Fitting a minibinder to a DUF38 domain-containing protein

A surface that mixes oily side chains with charges and exposed backbone poses a double problem: a binder must cover the hydrophobic parts without leaving buried polar groups unpartnered. This site, on a DUF38 domain-containing protein from Didymodactylos carnosus, was such a surface. All structures and binding effects described here were computed, not measured.

Target sequence: MYLDYLITWSNVKKIMFDDALMVYGAIPSNVLLESIKRVMNTLETMQLDAQNLIELFDNKEIKLDKVEYIKITRNDDDCHPITFKFTQQLCDLLPKLKQLHICSIRSSDEALLIISSFHQQLTYIQLRSGFELFTKDFLVNLEDNTLRCRIDYNGLGLSVWCG

Starting 89-residue minibinder: MTVTDVLSSTDDFVQSQPDVSSDDKAEAKDLVSKLKDQIANPESFDKDLYKGYLKDLMKLLVKIVKDTGKGKNEIGEKFVALAIILQQA

Co-folded model of the target and the binder:
């Protein structure tokens, strides 16, 4: 096993953080921004906390043109609401996004907004909640019959295949 | 840069910072030494310890930037490199 390999920034395609690391050692926005600038032309897969992601929305220098998968973690104590503005800013930042995973969904309205905003653009959406949000009653409220959905984790999760 | 180069560069940077506490400097040196020992001894490599030391070093770098407000670019580069190393471990 060769552990002392050469690290090449121009080939970085994936940055994922352990959820525990994001909770206990949240990345300061300035550290994150400079790191993203180094890899933004090659990055395809990423995981970020929602607070860090919102801070990227304000930076005109950042376009993540190759990112096709993002997992968005949300801290229970400081989670910003998922609004229509958020969904538009996410599309602007990640124009090639195909798969979206969002944690800590807090209401049916929030889940439906995400699905309605992205189902025509993405191939896959995964939502997680801290309580049994995703029930058969939730599925009745989905009006788009072209979506294939699976309730996961006893109603704590929803998988949506969009196309 | 190799993984060892990133680790040495990280330690050197932390040690050179006048505003970093002696406790944090000692911790950085200790973590880097332990990581280098894992790399140098593949026959006794412990993946869980290696990942733990990497995570602890990354957390320490974040703390240092928060505490001092300095070294953002240099530490940001080290942090992303360490995240890549952790992902591939």
């Amino acid at each position: 096993m060769y552990l002392d390999y050469l690290i090449t920034w121009s080939n970085v395609k994936k940055i994922m953080f352990d959820d525990a690391l994001m909770v206990y050692g949240a990345i300061p926005s300035n550290v994150l921004l400079e790191s993203i600038k180094r890899v933004m032309n090659t990055l395809e897969t990423m995981q970020l906390d929602a607070q860090n992601l919102i801070e990227l929305f304000d930076n005109k220098e950042i376009k993540l043109d190759k990112v096709e998968y993002i997992k968005i973690t949300r801290n229970d104590d400081d989670c910003h609401p998922i609004t229509f503005k958020f969904t538009q800013q996410l599309c602007d930042l990640l124009p090639k996004l195909k798969q979206l995973h969002i944690c800590s969904i807090r209401s049916s309205d929030e889940a439906l907004l995400i699905i309605s905003s992205f189902h025509q653009q993405l191939t896959y959406i995964q939502l997680r909640s801290g309580f049994e949000l995703f029930t058969k009653d939730f599925l009745v409220n989905l009006e788009d019959n072209t979506l294939r959905c699976r309730i996961d984790y006893n109603g704590l999760g929803l998988s949506v295949w969009c196309g | 840069m190799t993984v060892t180069d990133v680790l040495s560069s990280t330690d050197d940077f932390v040690q050179s910072q006048p505003d970093v506490s002696s406790d944090d400097k000692a911790e950085a040196k200790d973590l880097v030494s332990k990581l280098k020992d894992q790399i140098a001894n593949p026959e006794s490599f412990d993946k869980d310890l290696y990942k733990g030391y990497l995570k602890d070093l990354m957390k320490l770098l974040v703390k240092i930037v928060k505490d001092t407000g300095k070294g953002k670019n240099e530490i940001g580069e080290k942090f992303v490199a360490l995240a890549i190393i952790l992902q591939q471990a």

Initially, the binder's N-terminus hydrogen-bonded to target Asp4, Tyr5 and Ile7, its third helix met target Leu21, and its fourth helix covered target Trp9, Val12, Phe17 and Ile27. Each variant was made from the running best and compared with it.

The M1S variant was predicted to bind about as tightly as the starting design. Binder Ser1 kept the backbone hydrogen bond that methionine had made to target Ile7, a bond that involves neither side chain.

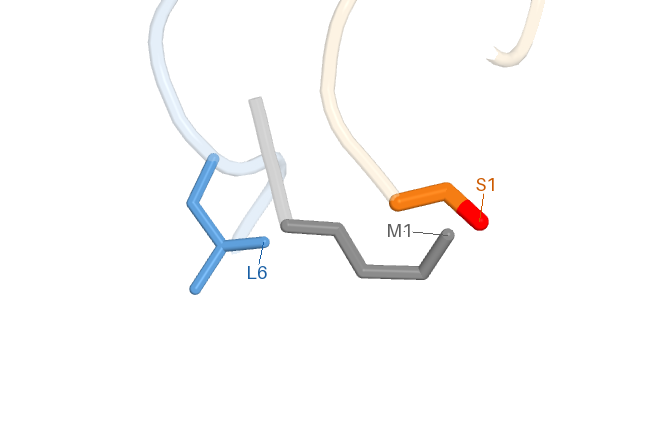
M1S near target Leu6, with the old side chain gray, the new one orange and the target residue blue. These views use one predicted model apiece and draw its polar contacts as dashes; some don't hold up in repeat predictions, and the text doesn't count them.

Following M1I, the complex showed essentially unchanged predicted binding. The same backbone bond to target Ile7 persisted, suggesting that this loop position accepted branched hydrophobic and small polar residues alike. Binder Met1 stayed.

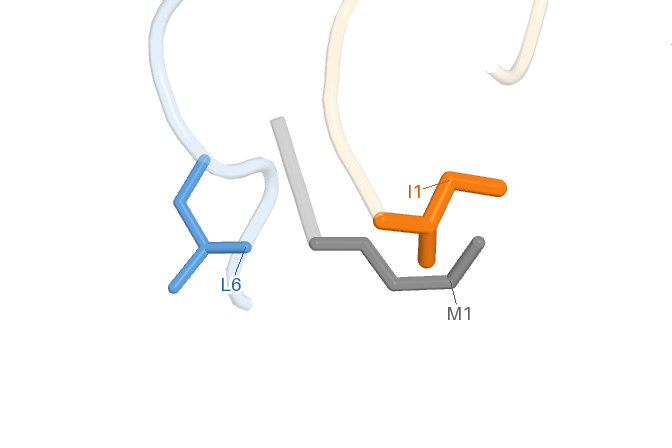
M1I near target Leu6.

Within the binder, T4V/Q38M/M58S/V80T decreased predicted affinity. The variant could not be placed reliably, so its contacts were unknown. Previously, binder Thr4 had hydrogen-bonded to target Asp4, Gln38 had grazed target Leu3, Met58 had covered target Leu21, and Val80 had met target Trp9 and Ser35. Making two packing residues polar may have hurt, but no mutation was tested alone.

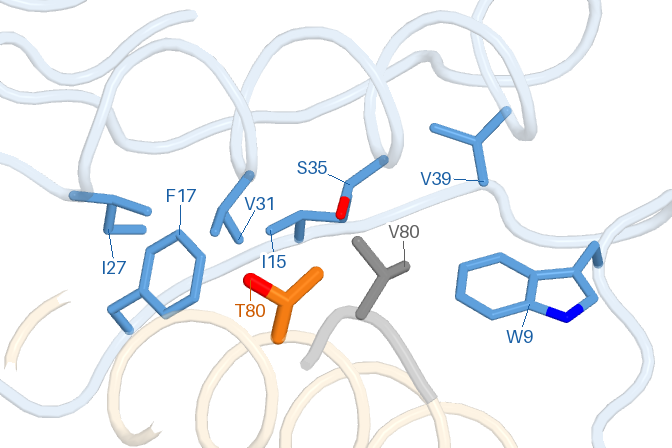
V80T among target Trp9, Phe17, Ser35 and their neighbors.

As for the Q88F variant, it bound about the same in the model and was not kept. Binder Gln88 had hydrogen-bonded to and rested against target Tyr5, whereas phenylalanine lay against target Val12, apparently an even trade.

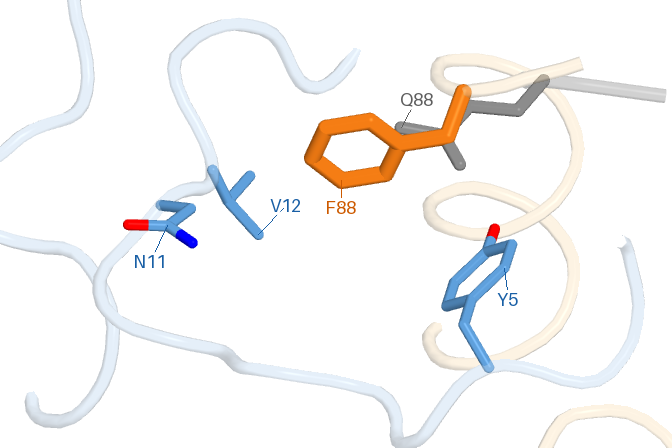
Q88F with target Tyr5, Asn11 and Val12.

With M1P/K66R/A83N/Q87F, the binder was expected to bind more avidly, and this became the running best. Binder Pro1 preserved the backbone bond to target Ile7. Arg66 leaned on target Tyr24, where lysine had only brushed target Ala26. On the fourth helix, Asn83 retained alanine's contact with target Phe17 and added a hydrogen bond to the backbone of target Met16. Phe87 covered target Lys14 as well as the Met16 that glutamine had touched. An amide can satisfy exposed backbone, and a ring can shelter long side chains, though the credit could not be divided.

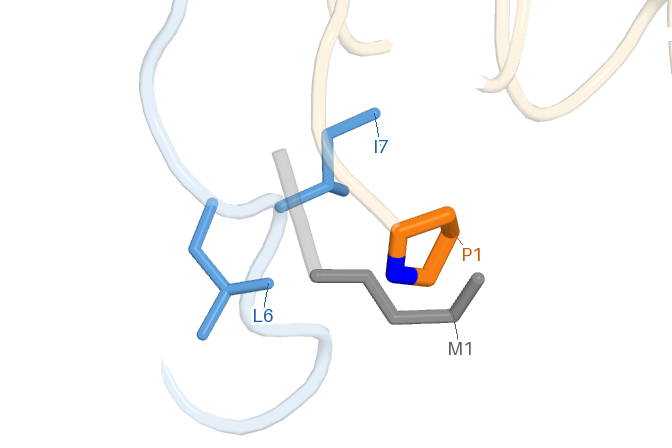
M1P beside target Leu6 and Ile7.

Due to V62I/V80L/I84M, the modelled interaction was undermined. Binder residue 62 moved from target Tyr24 and Ala26 to Ile27. Leu80 reached beyond target Trp9 and Ser35 to Ile15, Arg38 and Val39, while Met84 exchanged target Trp9 for Ile7. The binder shifted, and its Asn73 and Glu77 left target Val31. Longer side chains may have displaced a helix that already fitted.

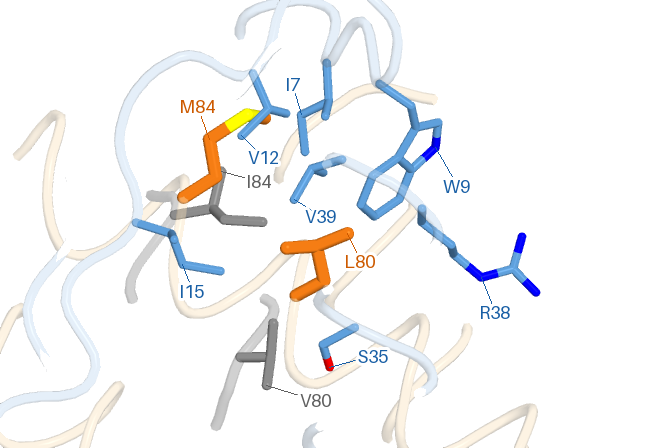
V80L and I84M with target Ile7, Trp9, Val12, Ser35 and nearby residues.

The T4G/F45N/F87M variant was predicted to bind far less tightly than the running best. Binder Gly4 kept the backbone hydrogen bond to target Asp4 but lost threonine's side-chain bond. Asn45, in a loop, still touched target Leu3 but no longer target Met1, and Met87 retained target Lys14 and Met16. Glycine's flexibility in a helix and the loss of aromatic packing were both plausible costs.

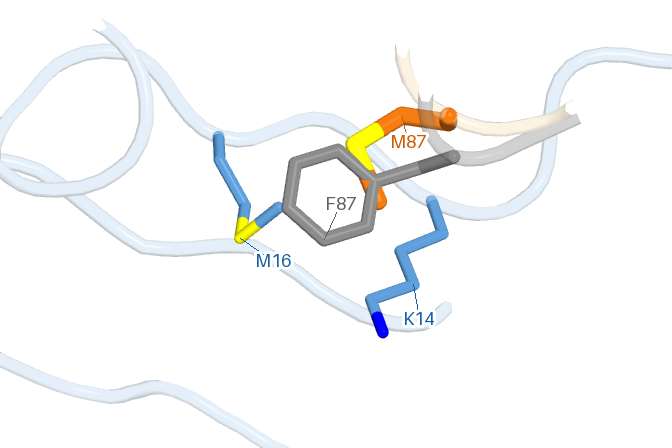
F87M against target Lys14 and Met16.

Following P1E/R66Q/G76E, the complex showed greatly impaired predicted binding, and no dependable arrangement emerged. Binder Pro1 had bonded to target Ile7, and Arg66 had met target Tyr24. Gly76 had lain just within reach of target Ala26, Pro28 and Val31. A charged glutamate probably suited that close, nonpolar space poorly, although the other mutations could have contributed.

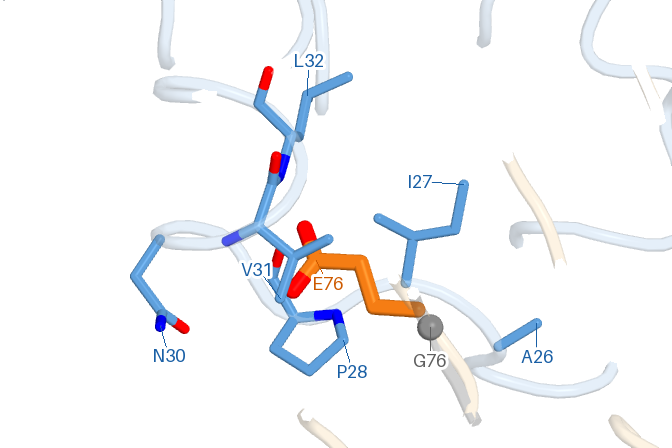
G76E laid onto the earlier design's pose, near target Ala26, Pro28 and Val31.

Within the binder, R66F did not appreciably alter computed affinity. Arginine had rested on target Tyr24, while phenylalanine found no consistent partner, so that contact seemed dispensable. The running best kept Arg66.

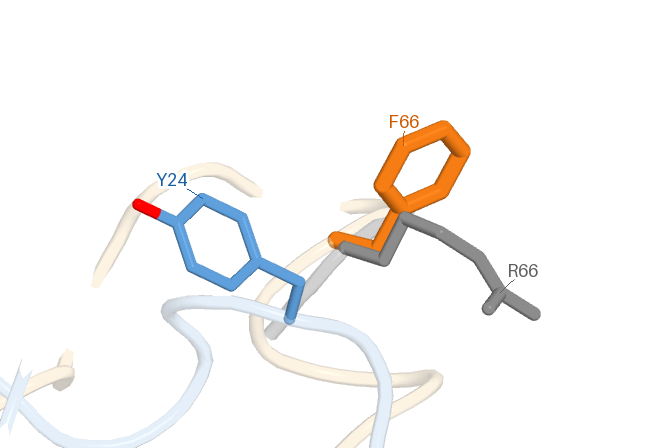
R66F near target Tyr24.

The T4K variant, for its part, was predicted to bind about the same and was set aside. Binder Lys4 kept the backbone bond to target Asp4 and replaced threonine's side-chain hydrogen bond with packing and a salt bridge. Pairing charges means stripping water from them, which may have cancelled any benefit.

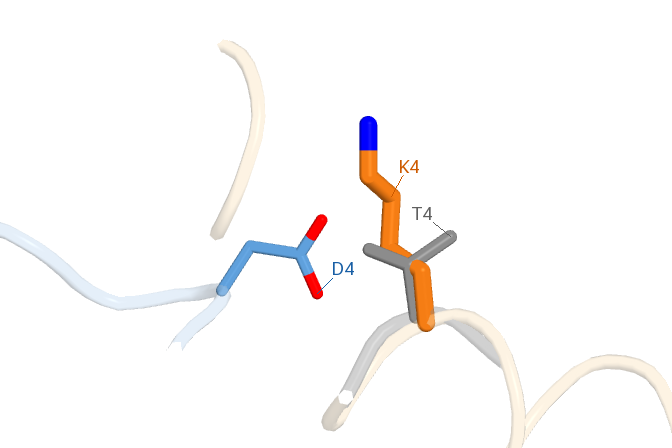
T4K beside target Asp4.

With F87V, the binder was expected to bind much as before. Valine touched target Lys14 and Met16 just as phenylalanine had, suggesting that an aromatic ring was not essential here. Binder Phe87 remained.

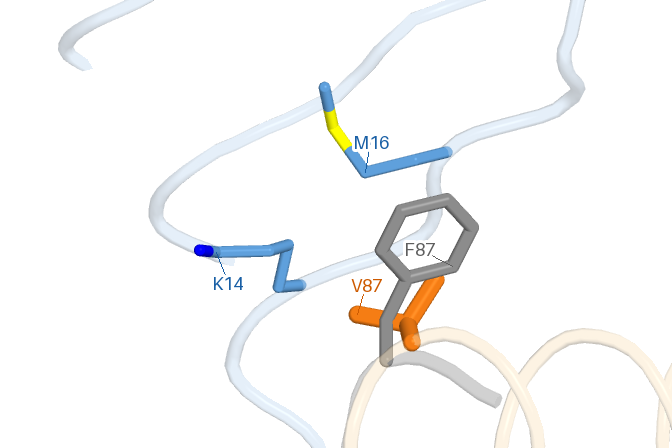
F87V against target Lys14 and Met16.

Due to Q38R/E77D/V80S, the computed interaction was severely undermined. Binder residue 38 still only skimmed target Leu3. Asp77 formed a salt bridge with target Arg38 in place of glutamate's packing against target Val31, and Ser80 remained beside target Trp9 and Ser35. The binder also shifted. Serine offers tryptophan much less hydrophobic surface than valine does, a possible loss that new salt bridges did not offset.

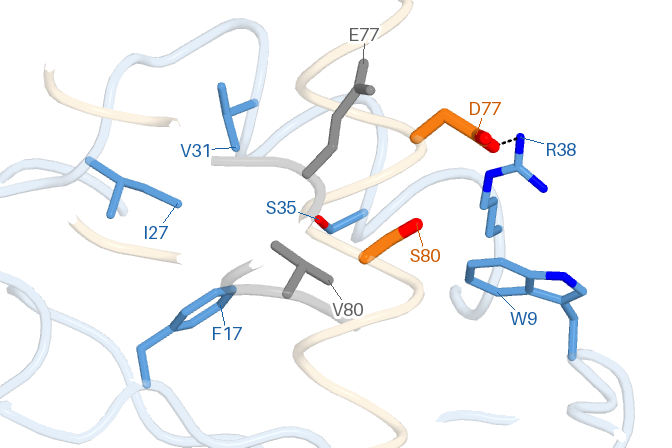
V80S and E77D with target Trp9, Val31, Ser35, Arg38 and their neighbors.

The T2S/F45L/R66K/I84A variant formed a complex predicted to be less tight than that of the running best. Binder Ser2 preserved the hydrogen bond to target Asp4, but Leu45 lost target Met1, and Lys66 met target Pro28 instead of Tyr24 as the binder moved. Ala84 scarcely reached target Tyr5 and Val12, whereas isoleucine had nestled against target Trp9 and Val12. Reduced hydrophobic coverage was a likely cause.

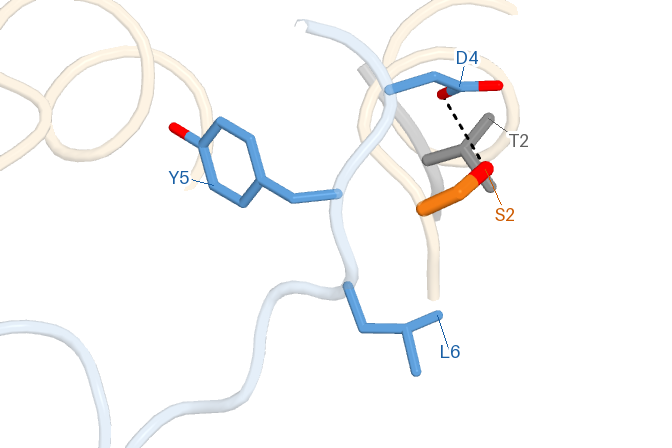
T2S with target Asp4, Tyr5 and Leu6.

Following F79I, the complex showed greatly improved predicted binding, and the mutation was carried forward. Binder Phe79, on the fourth helix, had contacted target Phe17, Leu21, Ala26 and Ile27, and isoleucine kept all but Phe17. The gain belonged to this single mutation, yet the contacts did not explain it. Perhaps the smaller side chain fitted the hydrophobic patch with less strain.

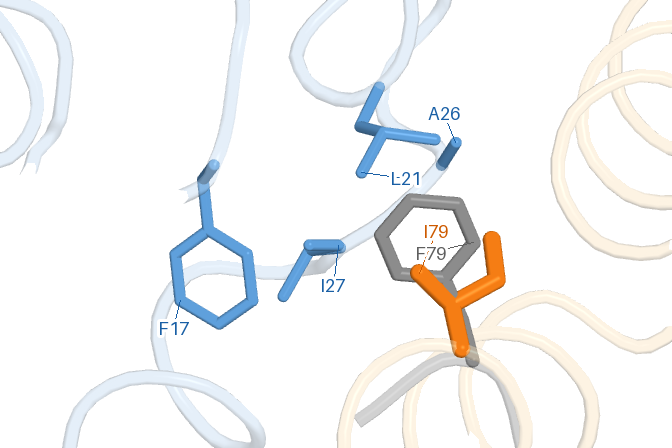
F79I among target Phe17, Leu21, Ala26 and Ile27.

Within the binder, I85F decreased predicted affinity and was dropped. Both side chains lay against target Ile7, so the ring gained no partner, while binder Val3 lost its packing against target Asp4. The extra bulk may have disturbed the binder's N-terminal segment, which engaged the same stretch of target.

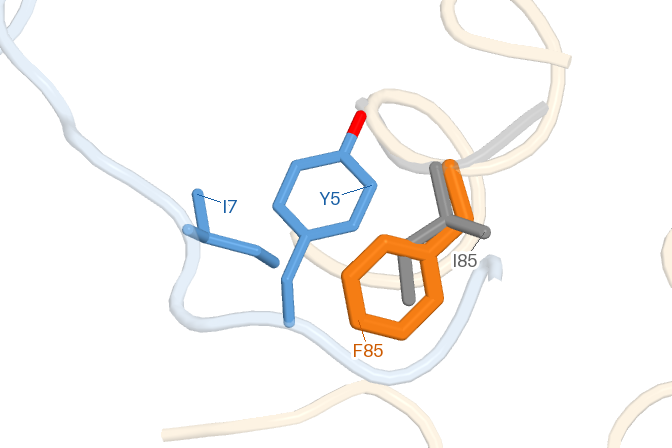
I85F near target Tyr5 and Ile7.

As for the D12N/A81L/L86E variant, it bound better in the model and became the running best. Binder Leu81 reached target Trp9, whereas alanine had made no stable contact in the preceding best. Residues 12 and 86 had no lasting target partner before or after. Elsewhere, the binder added contacts with target Leu6, Tyr24 and Pro28, while its Val6 left target Ile7. Covering the tryptophan was the simplest explanation, but indirect effects of the other mutations remained possible.

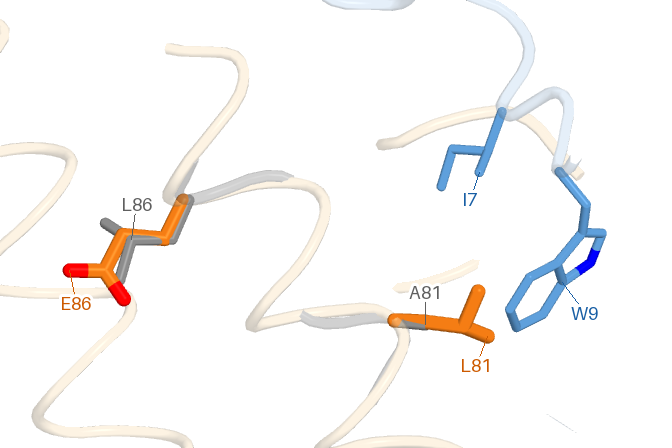
A81L and L86E with target Ile7 and Trp9.

This design was the overall best, carrying M1P/D12N/K66R/F79I/A81L/A83N/L86E/Q87F, and was predicted to bind far better than the start.

Final sequence: PTVTDVLSSTDNFVQSQPDVSSDDKAEAKDLVSKLKDQIANPESFDKDLYKGYLKDLMKLLVKIVRDTGKGKNEIGEKIVLLNIIEFQA

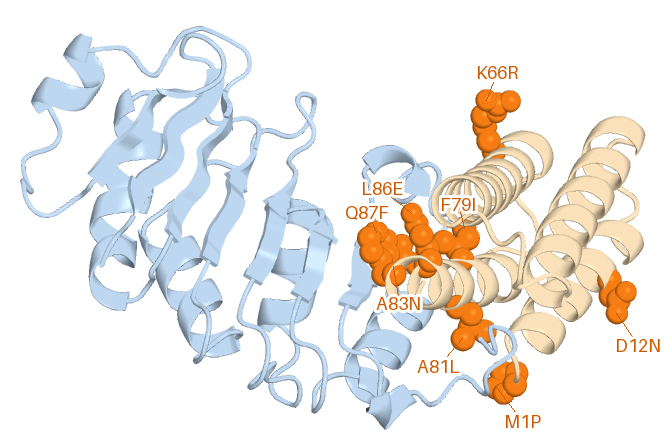
The final complex, with the target pale blue, the binder pale orange and side chains that differ from the start as orange spheres.

The predictions favored a binder whose fourth helix carried closely sized aliphatic side chains: Ile79 against target Leu21 and Ile27, Val80, Leu81 and Ile84 around target Trp9, and Ile85 against target Ile7. Beside them, the best design used Asn83 to bond with the backbone of target Met16, and either phenylalanine or valine served at 87. The binder's N-terminus supplied hydrogen bonds to target Asp4, Tyr5 and Ile7, accepting varied residues at position 1 and threonine or lysine at 4. Binder Phe45 and Met58 covered target Leu3 and Leu21, respectively.

The predictions most clearly disfavored phenylalanine at binder positions 79 and 85. Less certainly, because these mutations came in groups, they argued against polar or larger residues at 80, replacing Ile84 or Phe45, glycine at 4, serine at 58, and glutamate in place of Gly76.